Client: At this site on a DUF4351 domain-containing protein from Nostocales, one leucine stands out, set among arginines. What does a minibinder need here?

The target is: MQESVIYQDILQKGQEQGKQQEAFSLCMSLLSERFGQMDESIYQNVQVLKTEQLEALCRALLRMSEIDDLVIWLEQNTSS

The starting binder is: MEEEEEEEEEERRRRRELILEALRIARDYVRILRALSAAAGSSPGPPRARARRRRVRRILRRLLRIIREVAEEVGIPVGEELEELEAAL

Backbone model:
Amino acid sequence: MQESVIYQDILQKGQEQGKQQEAFSLCMSLLSERFGQMDESIYQNVQVLKTEQLEALCRALLRMSEIDDLVIWLEQNTSS
Amino acid sequence: MEEEEEEEEEERRRRRELILEALRIARDYVRILRALSAAAGSSPGPPRARARRRRVRRILRRLLRIIREVAEEVGIPVGEELEELEAAL
């Protein structure tokens, strides 16, 4: 029972990390197409977002006009 | 009056351009997915290639879902384009 719970926890964390990396890859594709090369600080702020936040960013990117909109979005959607 | 209508039309045009841009990215993923499938031929291929194909398919599925959701929210019709791309999944 304990080993099964530990194994399921490892699997879930691996699956969540995989989903997060996939969502991050998608966000970077959209960001690169829209704004080109990103600052290191922006890259790091996006890289730490959870899957749900990355999906929200992807949706926001389809509405953003300027890089300043991205900075504002990140300030509002990341905790310091 | 006329200025407000012009601003709304330009905003709608810009939103359409952003959605078309995302559709272009989706077509790139479809092209990659098809190339991975063609490289495998009639067999499923080696495990690493199968894993890459599944990852690309998952990324494409996520992108198409997001495009559909945003397009519906902003009123841009892309149903035919999405159906064509979804058939590649």

Consultant: That is target Leu62, which both binder helices touch. Nearby lie target Leu26 and Leu30, bordered by glutamates. Every structure and outcome here is a computed prediction, untested by experiment.

Client: What's the effect of I59V, R62L and V74M on binding?

Consultant: Strongly positive, as predicted, so this variant becomes the current lead. On helix 2, binder Leu62 gives up arginine's salt bridge to target Glu55 but still lies against target Ala23, Leu26 and Glu55. Binder Val59 adds contact with target Leu26, while Met74 only grazes the target. Better nonpolar packing may outweigh the lost bridge, though no single edit can take the credit.

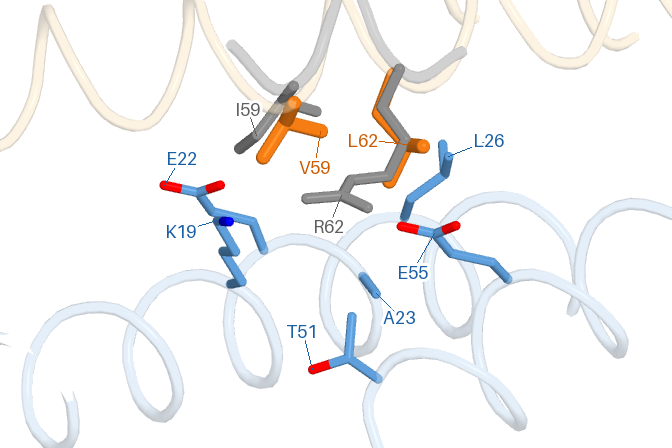
R62L and I59V near target Glu22, Ala23, Leu26 and Glu55, with old side chains gray, new ones orange and target residues blue. In every panel, a dashed line is a polar contact in that particular model; only those that persist from model to model count as bonds in the text.

Client: Do R58E and V70I make this a better binder?

Consultant: No, a far worse one in the predictions. Binder Arg58 pairs with target Glu22, and glutamate there loses that bridge and may be repelled, although other binder arginines take up Glu22. Binder Ile70 keeps contact with target Leu62 but trades target Arg59 for Arg63.

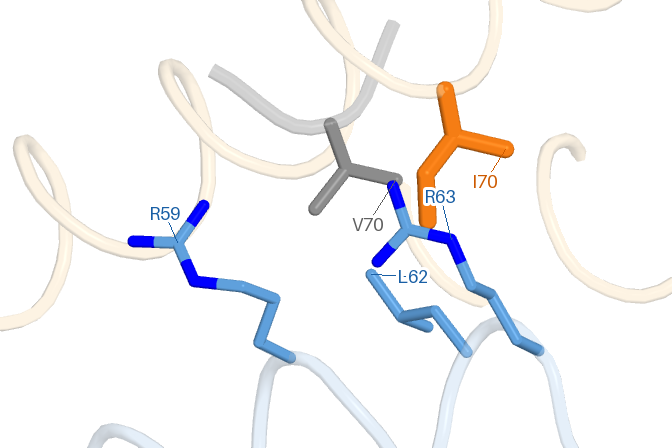
V70I beside target Arg59, Leu62 and Arg63.

Client: Would E21R and M74W tighten or loosen the grip?

Consultant: Loosen it greatly, by prediction. In the current lead, Glu21 on helix 1 sits near target Glu33 but also bridges to target Arg34. Arginine would forfeit that pairing, and tryptophan may crowd the interface edge. The variant has no reliable placement, so both explanations are tentative.

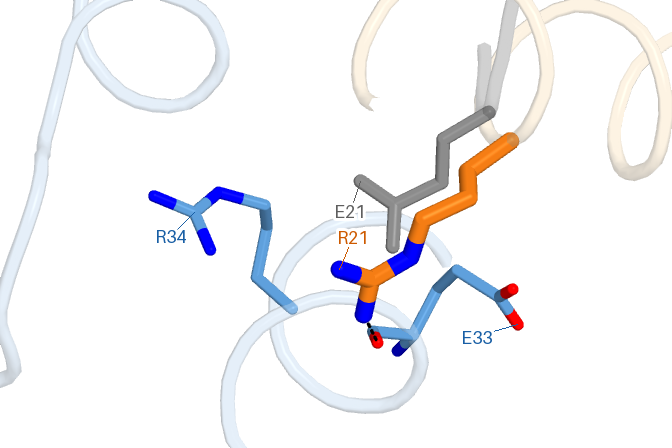
E21R beside target Glu33 and Arg34.

Client: Do L18M and R55S favour or disfavour binding?

Consultant: They are predicted to do neither, so the current lead stays. On helix 1, Met18 touches target Arg34, Leu62 and Arg63, as leucine does. On helix 2, Ser55 hydrogen-bonds to target Glu22, which arginine only brushes, with no evident net gain.

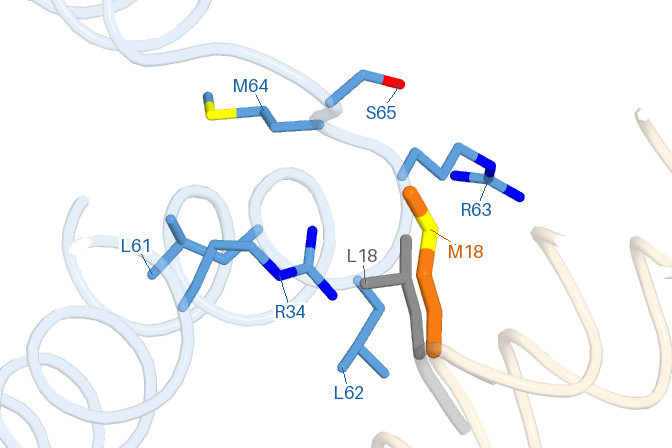
L18M among target Arg34, Leu62 and Arg63.

Client: Which direction does affinity move with L18M and Y29T?

Consultant: Sharply downward, as modelled. The binder shifts, its position 29 exchanges a hydrogen bond to target Ser29 for one to Ser4, and its Ile25 leaves target Ser29 and Leu30. Binder Met18 now meets target Arg34 and Met64. Since L18M is tolerated alongside R55S, losing the tyrosine is the likelier cause.

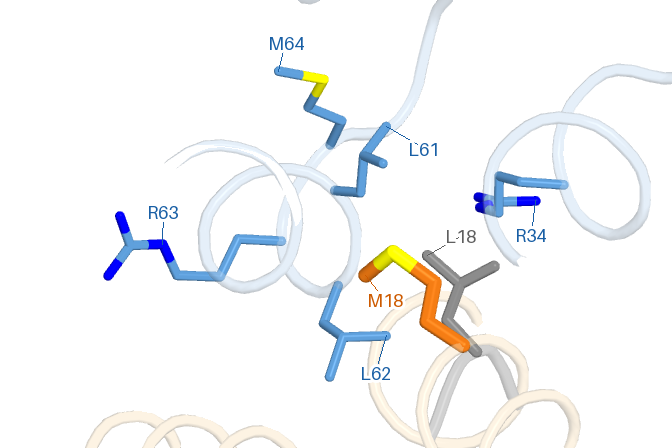
L18M near target Arg34 and Met64, with the old binder laid onto the new pose.

Client: What's the effect of L18I, E69A and E73V?

Consultant: Strongly negative for predicted binding, with no dependable docking arrangement. Binder Glu69 and Glu73, on helix 2, normally pair with target Arg59 and Arg63. Alanine and valine cannot, which plausibly matters, though isoleucine's branching at binder position 18 may contribute.

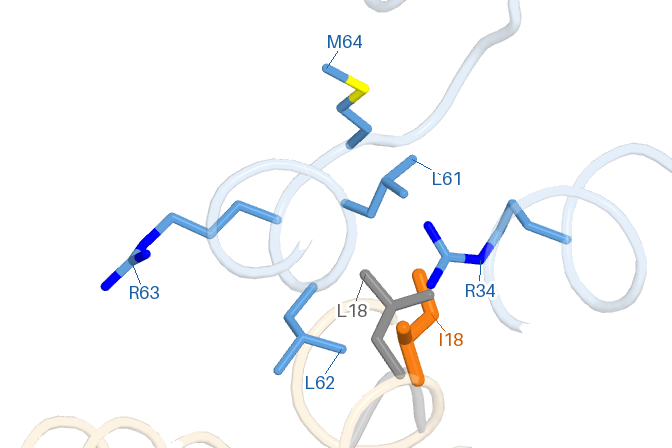
L18I near target Arg34, Leu62 and Arg63, with the variant laid onto the earlier design's pose.

Client: Do E21Q, V59I and E69Y improve the binder?

Consultant: No, it is predicted to be much worse. Binder Gln21 loses the salt bridge to target Arg34, and binder Tyr69 replaces the bridge to target Arg59 with simple contact. Binder Ile59 keeps valine's partners, so the lost charge pairs seem the better explanation.

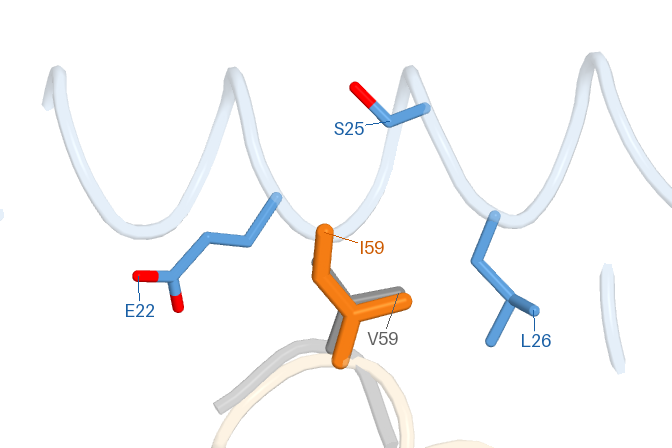
V59I beside target Glu22, Ser25 and Leu26.

Client: Would Y29T and R55L tighten or loosen the grip?

Consultant: Loosen it considerably, the predictions say. Binder Tyr29 hydrogen-bonds to target Ser29 in the current lead, whereas binder Arg55 hardly reaches target Glu22. Suspicion again falls on the short threonine, but the variant's position is too uncertain to show new contacts.

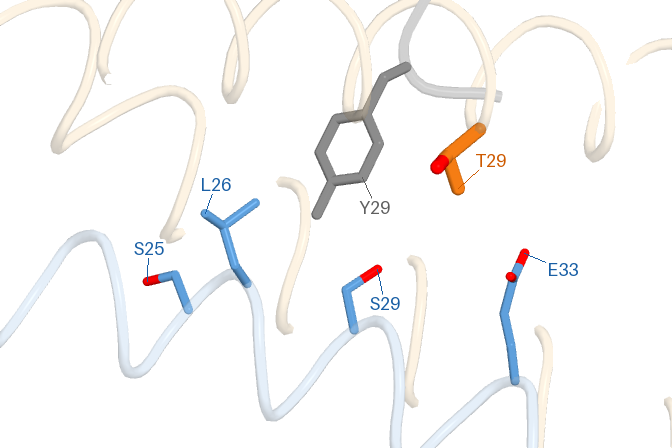
Y29T near target Ser25, Leu26, Ser29 and Glu33.

Client: Comment on whether R58A and V70D favour binding.

Consultant: They heavily disfavour computed binding, and no convincing complex emerges. Alanine cannot keep binder Arg58's bridge to target Glu22. Aspartate puts a charge where binder Val70 rests against target Arg59 and Leu62, and burying it beside that leucine is probably costly.

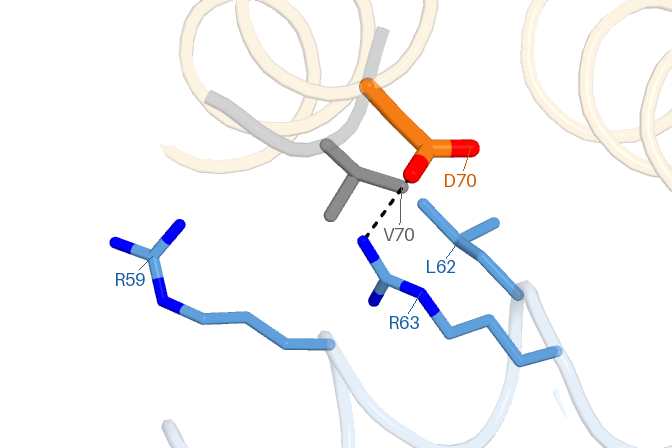
V70D beside target Arg59, Leu62 and Arg63.

Client: Which way does affinity move with V59F and L62M?

Consultant: Far downward, by prediction. Binder Val59 and Leu62 both sit against target Leu26 in the current lead. A bulky ring and a longer chain may not fit there, though there is no trustworthy pose to confirm it.

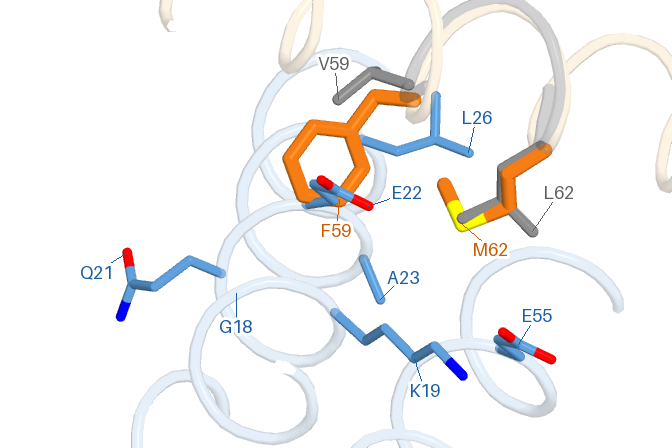
V59F and L62M near target Glu22, Ala23 and Leu26, with the variant laid onto the earlier design's pose.

Client: What's the effect of Y29H and M74F?

Consultant: Very negative, as modelled. Binder His29 loses tyrosine's bond to target Ser29 and finds no lasting partner. Binder Phe74 leans on target Arg63 more than methionine does, but binder Val70 loses target Arg59. Either edit could be responsible.

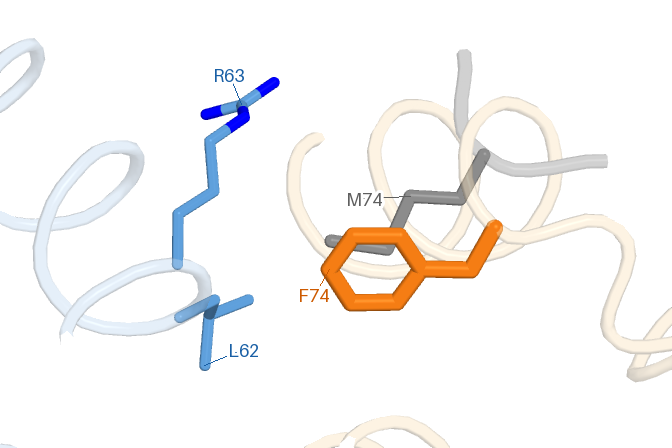
M74F beside target Leu62 and Arg63.

Client: Do L18N and D28R make a better binder?

Consultant: Yes, in the predictions, and this variant becomes the current lead. Where leucine only packs, binder Asn18 hydrogen-bonds to target Arg34 and the backbone of target Leu62 and Met64. Also on helix 1, Arg28 replaces an unengaged aspartate and bridges to target Glu33. Both appear to satisfy polar groups on the target, and their contributions can't be separated.

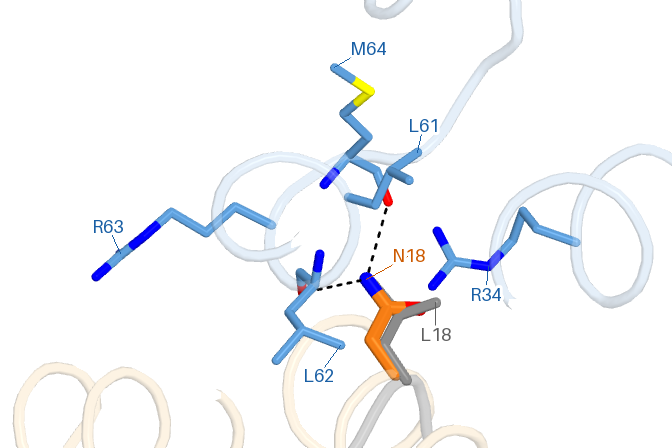
L18N among target Arg34, Leu62 and Met64.

Client: Would E2S and I25V tighten or loosen the grip?

Consultant: Tighten it, as computed, so both join the current lead. Binder Val25 keeps isoleucine's contacts with target Leu30 and Glu33. Binder Leu63 now reaches target Leu30, and binder Glu21 no longer crowds the like-charged target Glu33. The smaller side chain may let the helices settle. Binder position 2, in a loop, has no regular target contact either way.

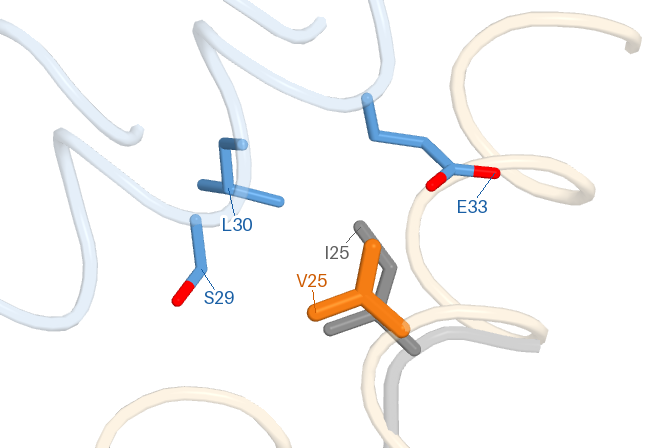
I25V beside target Ser29, Leu30 and Glu33.

Client: Do I19S, V25K and L62R favour or disfavour binding?

Consultant: They strongly disfavour predicted binding. The binder shifts, and its Lys25 lies by the like-charged target Arg34, away from target Leu30. Binder Arg62 regains the bridge to target Glu55 but leaves target Ala23 and Leu26 and nears Arg59. Binder Asn18 loses its bonds to target Arg34 and Leu62, and binder Ser19 loses a faint contact. Charges seem ill suited to these packing positions.

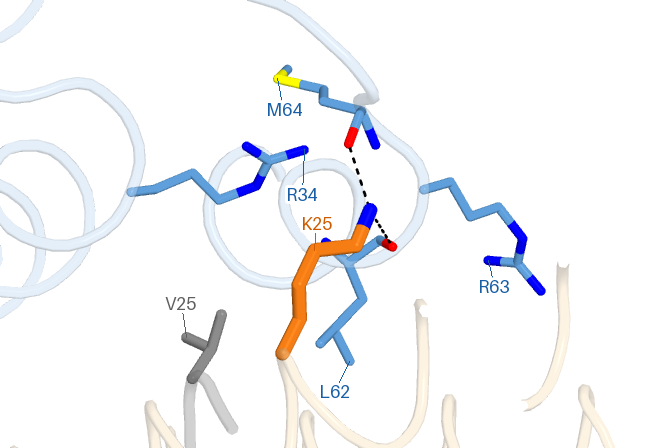
V25K near target Arg34 and Met64, with the old binder laid onto the new pose.

Client: Which direction does affinity move with R28K and Y29F?

Consultant: Predicted affinity stays about level, so neither edit is kept. Binder Lys28 preserves the bridge to target Glu33. Binder Phe29 still rests on target Ser29 without the hydrogen bond, suggesting that the ring matters more than its hydroxyl.

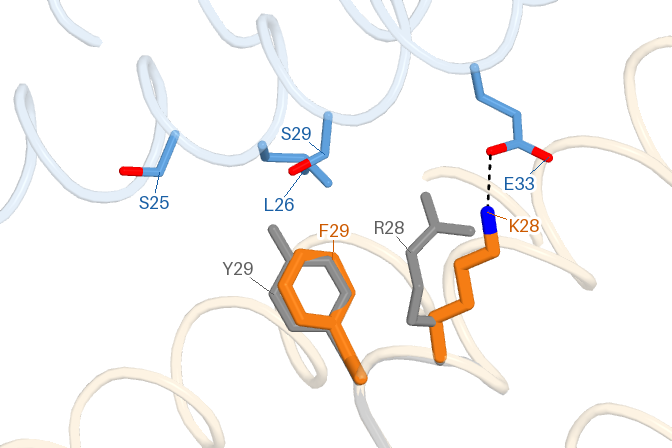
Y29F and R28K near target Ser29 and Glu33.

Client: What's the effect of Y29P and R55L?

Consultant: Strongly negative, by prediction. Binder Pro29 loses target Ser29 and probably distorts helix 1. Binder Arg28 also parts from target Glu33, and binder Leu63 from target Leu30. Binder Leu55 merely skims target Glu22, as arginine does, so proline is the likelier cause.

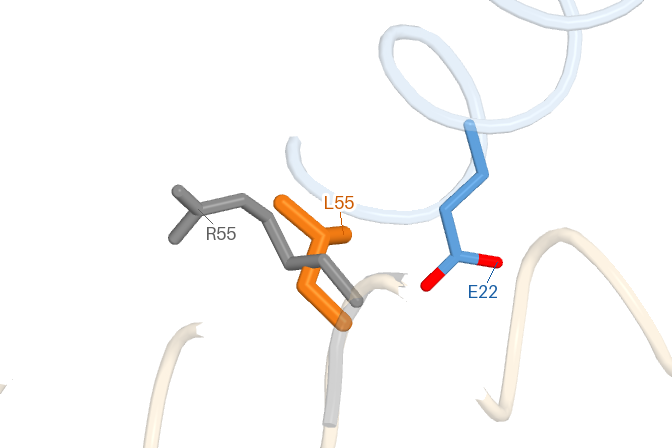
R55L beside target Glu22.

Client: Which design comes out best overall?

Consultant: The one carrying E2S, L18N, I25V, D28R, I59V, R62L and V74M. It is predicted to be far better than the start, with a confidently modelled interface.

Its sequence is: MSEEEEEEEEERRRRRENILEALRVARRYVRILRALSAAAGSSPGPPRARARRRRVRRVLRLLLRIIREVAEEMGIPVGEELEELEAAL

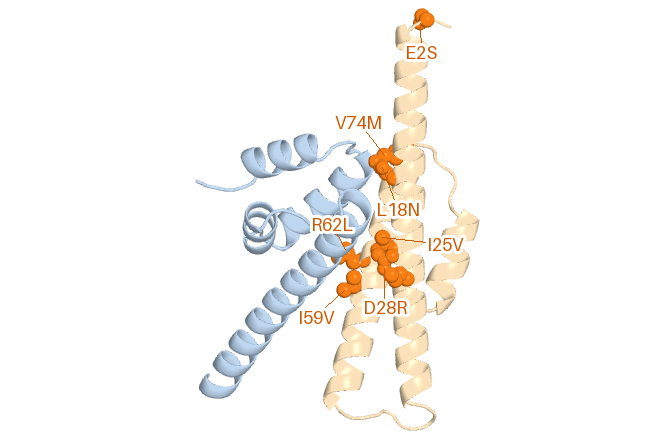
The whole final complex, with the target pale blue, the binder pale orange and side chains that differ from the start as orange spheres.

Client: So what does this target want from a binder?

Consultant: The predictions favour modest aliphatic side chains in the centre: binder Val25, Val59, Leu62 and Leu63 over target Leu26 and Leu30, and binder Val70 against target Leu62. They also favour tyrosine or phenylalanine at binder position 29, and asparagine at 18 to reach the target's backbone.

Around that centre they favour matched charges: binder Arg58 for target Glu22, arginine or lysine at binder position 28 for target Glu33, and binder Glu21, Glu69 and Glu73 for target Arg34, Arg59 and Arg63, respectively.

They argue against breaking those pairs, placing charges at binder positions 25, 62 or 70, adding large rings at 59 or 74, or putting threonine, histidine or proline at 29. Because the edits come in groups, each preference for a single position remains an inference.